# Reshaping a nanobody against an ArsR family regulator

One helical glutamine stands out on the target, an ArsR family transcriptional regulator from Lysinibacillus: three side chains of the starting nanobody converge on it. All structures and binding effects described here are computed, and none has been measured at the bench.

Target sequence: MTQSAVKYDVFQAIADPTRRNILQILAASDRPISNISEHFAISRTAVVKHLKILEQAELISAEKKGREKIYTLHSERLQEIEDWLQRMVEED

Starting nanobody: EVQLVESGGGVVQPGGSLRLSCVASRIDFGFPITAWYRQTPGNQRDWLATIGFLGRENYADSVKGRFTVSRDNAKNTVYLQMNSLRPEDTALYYCRDILNAYWGQGTLVTVSS

This is the structural model for those sequences.
């Protein structure tokens, strides 16, 4: 019997357009929550919920730098998804 | 509903170049994985090139070195630059959003003297 914690499904994490846009914003540079939230019309609290889902899927991480929590994209995880989809495209 | 619109097709001589465009109908459409395909009459669509979330490019052997895929996020547009065109490149060219399974209507490329 496995005792492992259940992780958030990566495909569920990227299904939402807001979360995909957050990932594209972070692809350009690391950002604090205040900068990320400025890109969206939804509340800061709603943006934080999206970020938590992305963190649970290991697509992003956060590090406290001074007074700010800075979010960073983990591109390796995204590349795994792309590799899987690319193999499906090539298999015709 | 999102639609993909291809453009840039036309008639060109062998050795020539064309640039195809794939524009999503909504500016707020996410940037998934976009692929280019082509189809000749009586045949299945052939995959040519893919551009991923972060701009990673993949190419079929038949077009590698001659075709280049790229993306302009500001214009919500994916391009296919086709160089050194040959008569066998004559086909209807399609773009596809792989993640959401959307297809365009196609743009015709004819390579003939």
């Amino acid at each position: 019997m496995t005792q492992s914690a259940v992780k958030y499904d990566v495909f569920q994490a990227i299904a939402d357009p807001t979360r995909r846009n957050i990932l594209q914003i972070l692809a350009a540079s690391d950002r604090p929550i205040s900068n990320i939230s400025e890109h969206f019309a939804i509340s800061r609290t709603a943006v934080v919920k999206h970020l938590k889902i992305l963190e649970q899927a290991e697509l992003i991480s956060a590090e406290k730098k001074g007074r700010e929590k800075i979010y960073t994209l983990h591109s390796e995880r995204l590349q795994e998804i792309e590799d899987w989809l690319q193999r499906m495209v090539e298999e015709d | 509903e999102v639609q993909l619109v291809e453009s840039g097709g036309g008639v060109v001589q062998p050795g020539g170049s064309l640039r195809l465009s794939c524009v999503a109908s909504r500016i707020d459409f996410g940037f998934p994985i976009t692929a280019w395909y082509r189809q000749t009459p009586g045949n299945q669509r052939d995959w040519l090139a893919t551009i991923g979330f972060l701009g990673r490019e993949n190419y079929a052997d038949s077009v590698k070195g001659r075709f280049t895929v790229s993306r302009d996020n500001a214009k919500n547009t994916v391009y296919l630059q086709m160089n050194s065109l040959r008569p066998e490149d004559t086909a209807l060219y399609y773009c596809r959003d792989i993640l959401n399974a959307y297809w365009g209507q196609g743009t015709l490329v004819t390579v003939s003297s």

Numbering runs sequentially along each chain, without an antibody scheme. The glutamine is target Q86, touched by nanobody W47 in the framework and T50 and N58 in CDR2. Nearby, nanobody F53 and L54 rest on target L78, and R56 pairs with target D83. Every replacement is in the nanobody, and each round is compared with the reference, the best design so far.

## Round 1: T50->Y, R56->K, N58->Q

With these three CDR2 replacements, the nanobody is less likely to bind, by the model. Originally T50 hydrogen bonds to target Q86, N58 lies against it, and R56 makes its salt bridge. The variant yields no reliable pose, so its contacts cannot be read. Tyrosine may be too bulky for the threonine's place, but it is not tested alone.

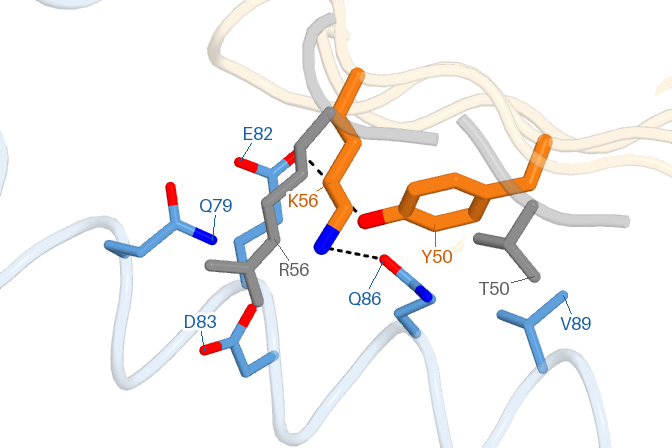
T50->Y and R56->K near target D83 and Q86, with old side chains gray, new ones orange and target residues blue. Each close-up shows one of several predicted models, with close polar atoms joined by dashes; the text counts only contacts that most of the models share.

## Round 2: P32->L, I33->F

This CDR1 pair is expected to enhance affinity greatly. P32 has no stable contact, whereas leucine reaches target I14. I33 touches target E82, while the larger phenylalanine spreads over L85, Q86 and V89. Nanobody G30 also gains a backbone hydrogen bond to target R20, though I98 leaves target V89. Covering more nonpolar surface plausibly explains the gain, and both replacements enter the reference.

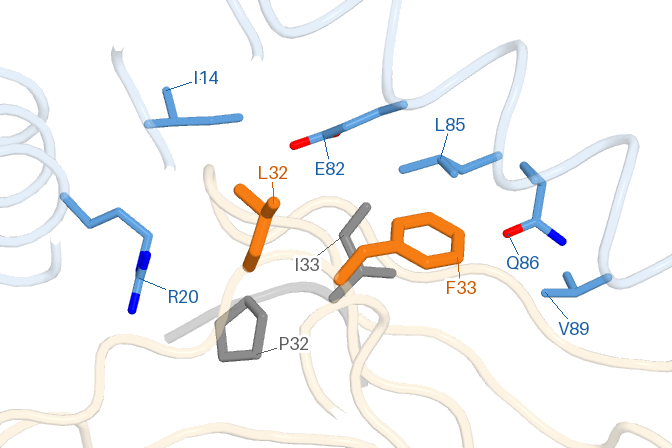
P32->L and I33->F with target I14, L85, Q86 and V89.

## Round 3: R26->F, R56->H, L99->Q

One replacement in each CDR gives a predicted reduction in affinity. Position 26 has no lasting contact either way. R56, which in the reference bridges target E82 and D83, becomes a shorter, mostly neutral histidine that only grazes Q79 and E82. Glutamine at 99 gives up leucine's contact with target R20. Either loss could matter.

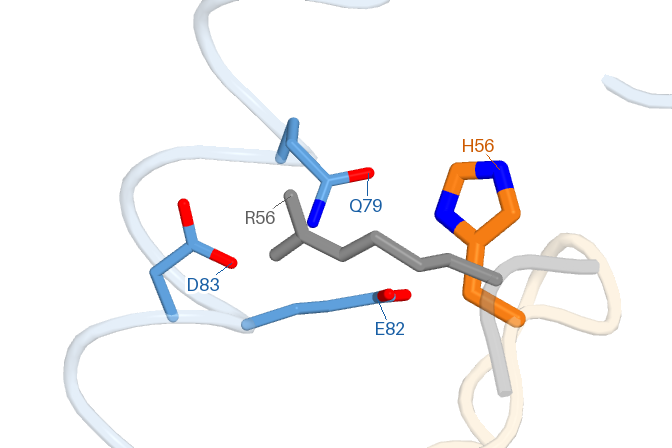
R56->H beside target Q79, E82 and D83.

## Round 4: D28->N, F33->L, N58->D

The model finds this variant about as likely to bind as the reference, which stays. In CDR1, D28 scarcely meets the target, but asparagine hydrogen bonds to target P17, R20 and Q24. Leucine at 33 keeps target L85 and Q86, trading V89 for E82. D58 still touches target Q86 but brings a negative charge near E90. Gains and losses may cancel.

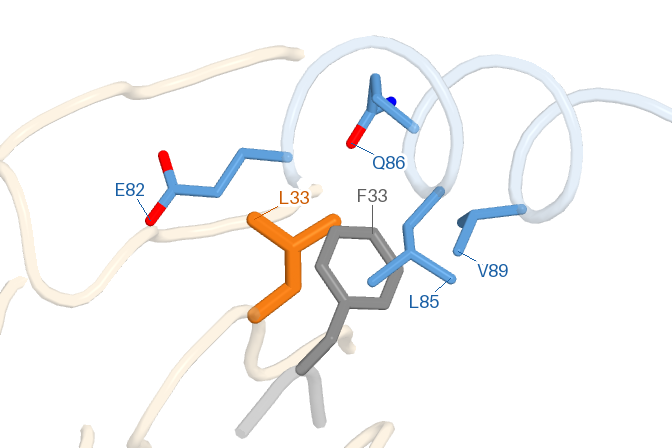
F33->L among target E82, L85, Q86 and V89.

## Round 5: G30->S, L54->F

Together, these replacements are expected to reduce affinity. Serine bonds to target N21 in place of glycine's backbone bond to R20. Phenylalanine adds target A27 and L73 to leucine's contacts with S75 and L78, but the backbone bond to E82 disappears. The extra packing may not repay the lost backbone bonds.

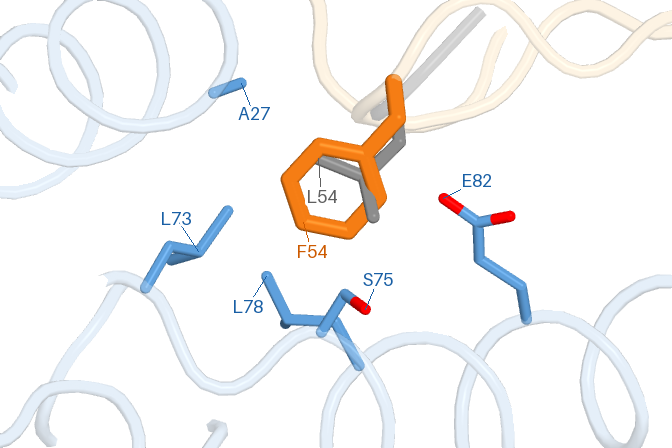
L54->F with target A27, L73, S75, L78 and E82.

## Round 6: G52->H, L54->I, R56->H

Binding becomes less likely, by the model, with this CDR2 trio. Histidine at 52 presses on target E82, which glycine only skims. I54 touches target A27 and L78, and the backbones of both 53 and 54 lose their bonds to E82. H56 hydrogen bonds to target E82, probably a poor substitute for arginine's salt bridges.

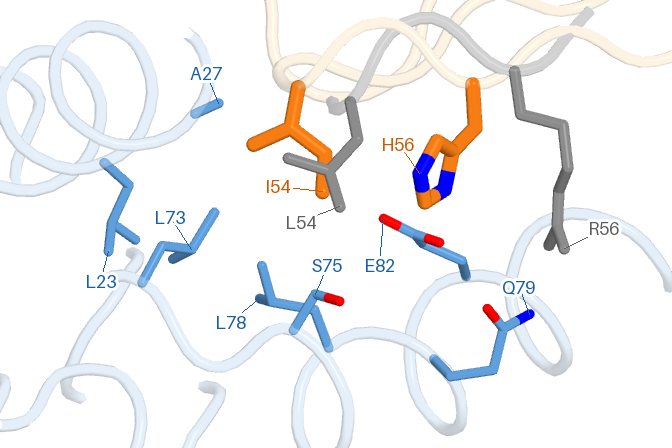
L54->I and R56->H near target A27, L78 and E82.

## Round 7: L54->I, R56->Q

Predicted affinity falls with this pair. Isoleucine retains target S75 and L78 and adds Q79, but lacks the backbone bond to E82. Glutamine bonds to target Q79 and leaves the salt bridges with E82 and D83 unmade. Such an acidic patch seems better served by a positive charge.

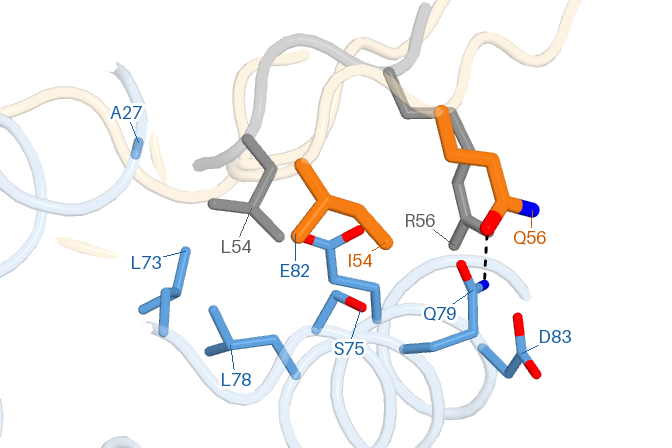
L54->I and R56->Q with target L78, Q79, E82 and D83.

## Round 8: G30->Q, G52->Y, F53->Y

These larger side chains make the nanobody less likely to bind, by the model. The pose shifts, and position 30 moves its backbone bond from target R20 to Q24. Y52 covers target E82, L85 and Q86, while nanobody F33 and W47 lose Q86. Y53 keeps target L78 and gains L73, but forfeits L23 and backbone bonds to Q24 and E82. New contacts here seem to displace established ones.

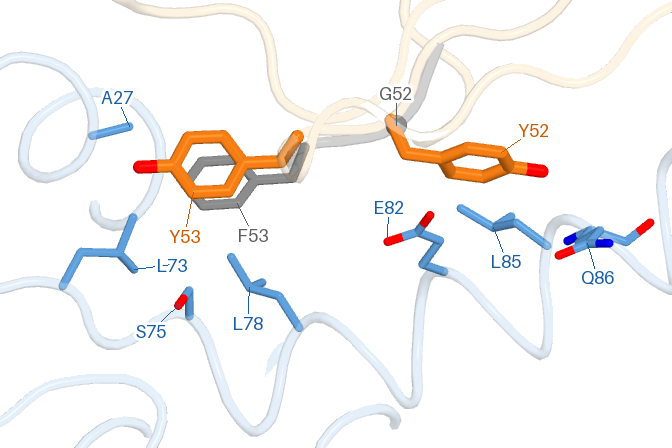
G52->Y and F53->Y near target L73, L78, E82 and Q86, with the old binder laid onto the new pose.

## Round 9: F29->Y, I98->L

A large enhancement of affinity is expected from this CDR1 and CDR3 pair. F29 only brushes target R20, but tyrosine, with its added hydroxyl, lies against Q24 and hydrogen bonds to it. L98 touches target V89 as well as the L85 that isoleucine reaches.

The pose shifts too. Nanobody G30 trades target R20 for a backbone-to-backbone bond with Q24, D28 bonds to target H39, and L32 moves from target I14 to L23. The benefit may come from this whole arrangement, and both replacements are carried forward.

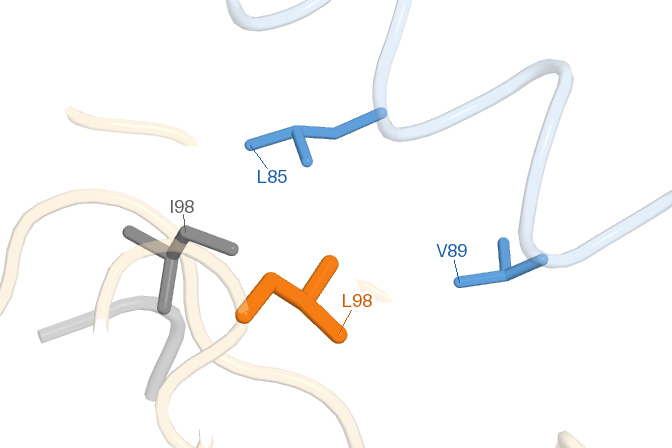
I98->L beside target L85 and V89, with the old binder laid onto the new pose.

## Round 10: G30->Y, N100->L

This variant is much less likely to bind, by the model. Tyrosine contacts target R20, N21 and Q24, but glycine's backbone bond to Q24 is gone. In CDR3, leucine touches target A15 and R20 and cannot reproduce asparagine's hydrogen bond to Q24. As the pose moves, nanobody D28, Y29 and L32 lose their recent gains, suggesting that these contacts depend on one another.

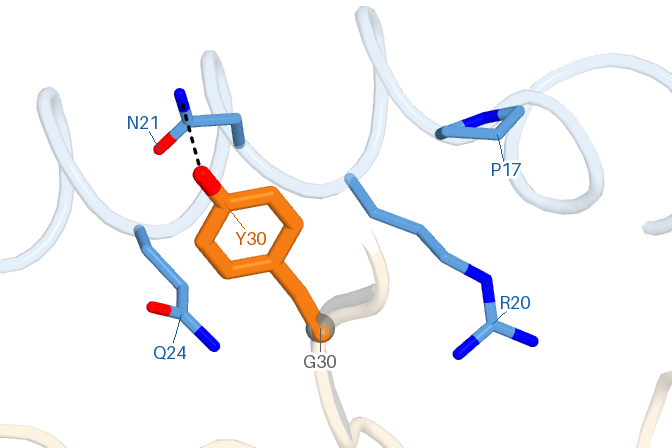
G30->Y near target R20, N21 and Q24, with the old binder laid onto the new pose.

## Round 11: R26->N, G30->V, F53->V

The three replacements are expected to reduce affinity sharply. R26 hardly touches target H39, so asparagine probably gives up little. V30 meets target Q24 without the backbone bond. F53 spans target A27, L73 and L78, whereas valine reaches only L78 and is presumably too small for this nonpolar patch.

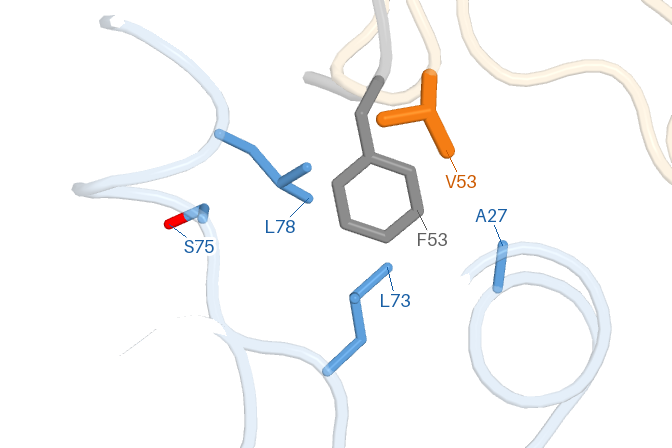
F53->V with target A27, L73, S75 and L78.

## Round 12: G30->Y, F53->L

Here the model makes binding far less likely. In a shifted pose, Y30 bonds to target N21 instead of Q24. L53 loses target L73 but gains L23, Q24 and a backbone bond to E82. Since leucine still packs well, the disturbance of CDR1 may matter more: nanobody D28 loses target H39, and Y29 loses target Q24.

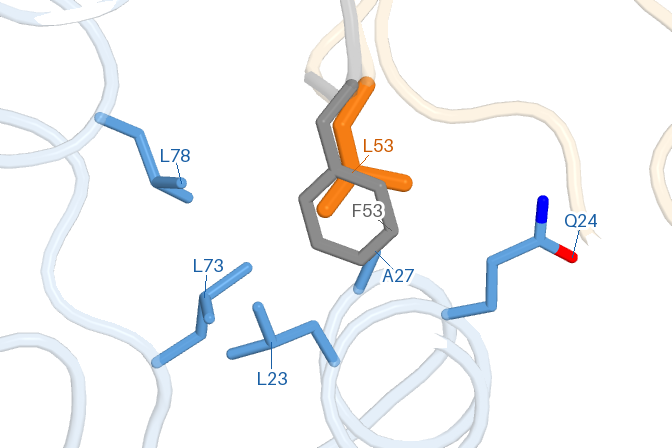
F53->L among target L23, A27, L73 and L78, with the old binder laid onto the new pose.

## Round 13: G30->Y, L54->D

Affinity is expected to decline with this combination. Y30 lies on target Q24, I25 and A28, again without the backbone bond, and nanobody D28 loses target H39. D54 gives up leucine's contact with target S75 and sits near the like-charged E82. Either replacement could be responsible.

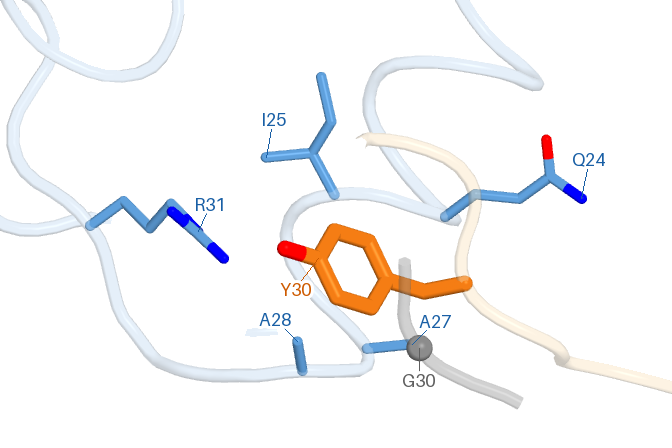
G30->Y beside target Q24, I25 and A28.

## Round 14: L32->Y, R56->H, L98->F

These aromatic replacements bring a steep drop in predicted affinity. L32 fits against target L23, Q24 and A27, while tyrosine lies on I14, L78 and L85 in an altered pose. H56 exchanges the salt bridges for a bond to target Q79, and F98 keeps target L85 but loses V89. CDR1 loses contacts with target Q24 and H39, perhaps because the rings are too large for the reference pose.

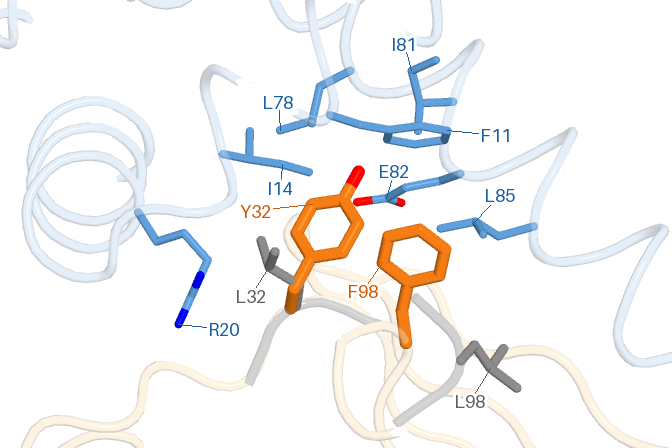
L32->Y and L98->F near target I14, L78 and L85, with the old binder laid onto the new pose.

## Round 15: T50->D, N58->D

With two aspartates in CDR2, the nanobody is far less likely to bind, by the model. The original residues both contact target Q86, and the variant has no dependable pose. N58->D is tolerated in round 4, so suspicion falls on T50->D or on the doubled charge near an acidic helix.

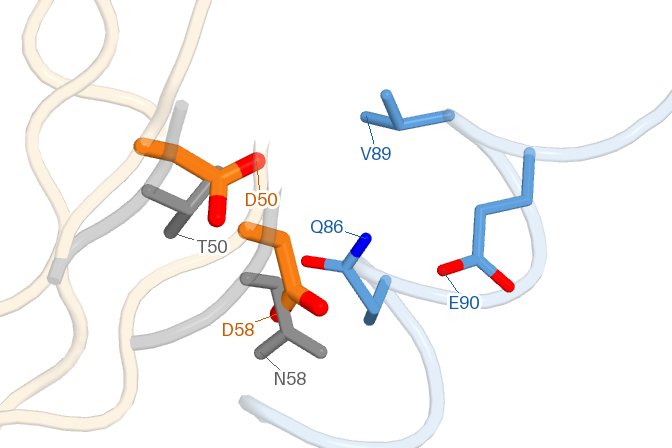
T50->D and N58->D near target Q86, V89 and E90.

## Round 16: L54->D, L99->I, Y102->K

This set is expected to enhance affinity. D54 leaves target S75 and hydrogen bonds to Q79, though it lies close to the negative E82. In CDR3, I99 preserves the contact with target R20, and K102 loses tyrosine's bond to target N21. Elsewhere, nanobody D28 and F53 gain backbone bonds to target R31 and E82, respectively, while F33 and L98 shed some packing. These mixed changes do not clearly explain the gain. All three replacements join the reference.

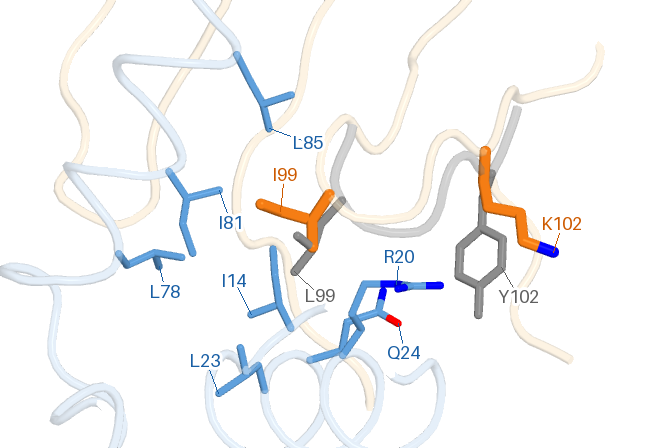
L99->I and Y102->K with target R20, L23 and Q24.

## Round 17: L32->G, G52->N

Much reduced affinity is predicted for this pair. Glycine at 32 abandons leucine's packing on target L23 and A27 and only skims Q24. N52 leans on target E82, which glycine hardly reaches, and nanobody N100 loses its bond to target Q24. Removing the leucine is a plausible cause, although no tested side chain at 52 appears in an improved design either.

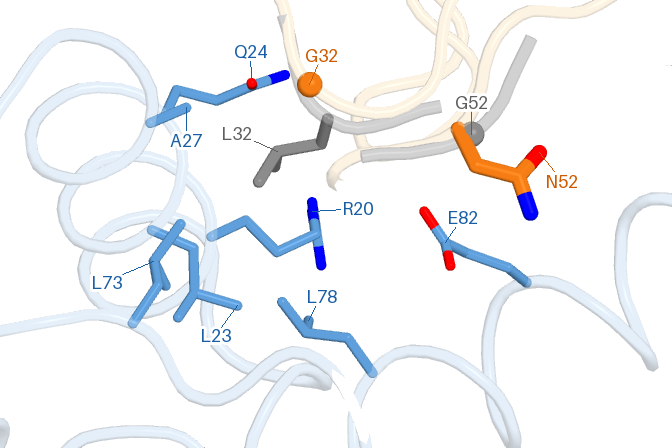
L32->G and G52->N with target L23, Q24, A27 and E82.

## The resulting design

The best design comes from round 16 and carries F29->Y, P32->L, I33->F, L54->D, I98->L, L99->I and Y102->K. Its interface is modelled with confidence, and it is far more likely to bind than the start, by the model.

Final nanobody: EVQLVESGGGVVQPGGSLRLSCVASRIDYGFLFTAWYRQTPGNQRDWLATIGFDGRENYADSVKGRFTVSRDNAKNTVYLQMNSLRPEDTALYYCRDLINAKWGQGTLVTVSS

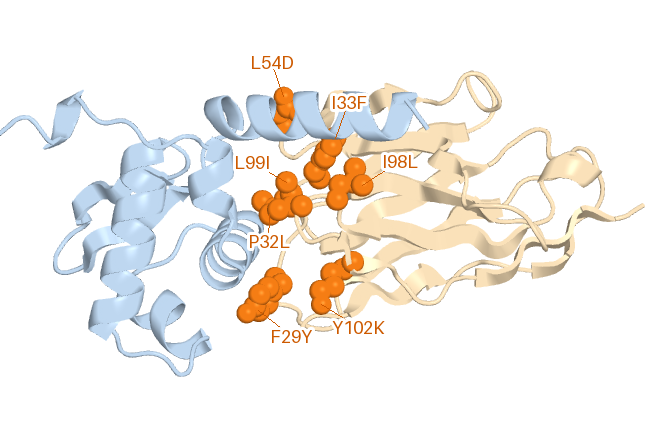
The final complex, with the target pale blue, the binder pale orange and side chains that differ from the start as orange spheres.

## What this target wants

The predictions favor hydrophobic packing flanked by polar anchors, though the grouped replacements make each preference an inference. Nanobody L32 covers target L23 and A27, F53 covers target L73 and L78, and F33 and L98 cover target L85 and V89. Leucine appears acceptable at 33.

Target Q24 gathers polar partners: the backbone of nanobody G30 and hydrogen bonds from D97 and N100, with Y29 packed alongside and D28 bonded to target H39. Target Q86 suits the small, polar nanobody T50, supported by W47 and N58, while target D83 favors arginine at 56.

The predictions discourage side chains at glycines 30 and 52, tyrosine or glycine at 32, a smaller residue at 53, loss of R56, and bulk or negative charge at 50. Added contacts look least useful when they displace these anchors.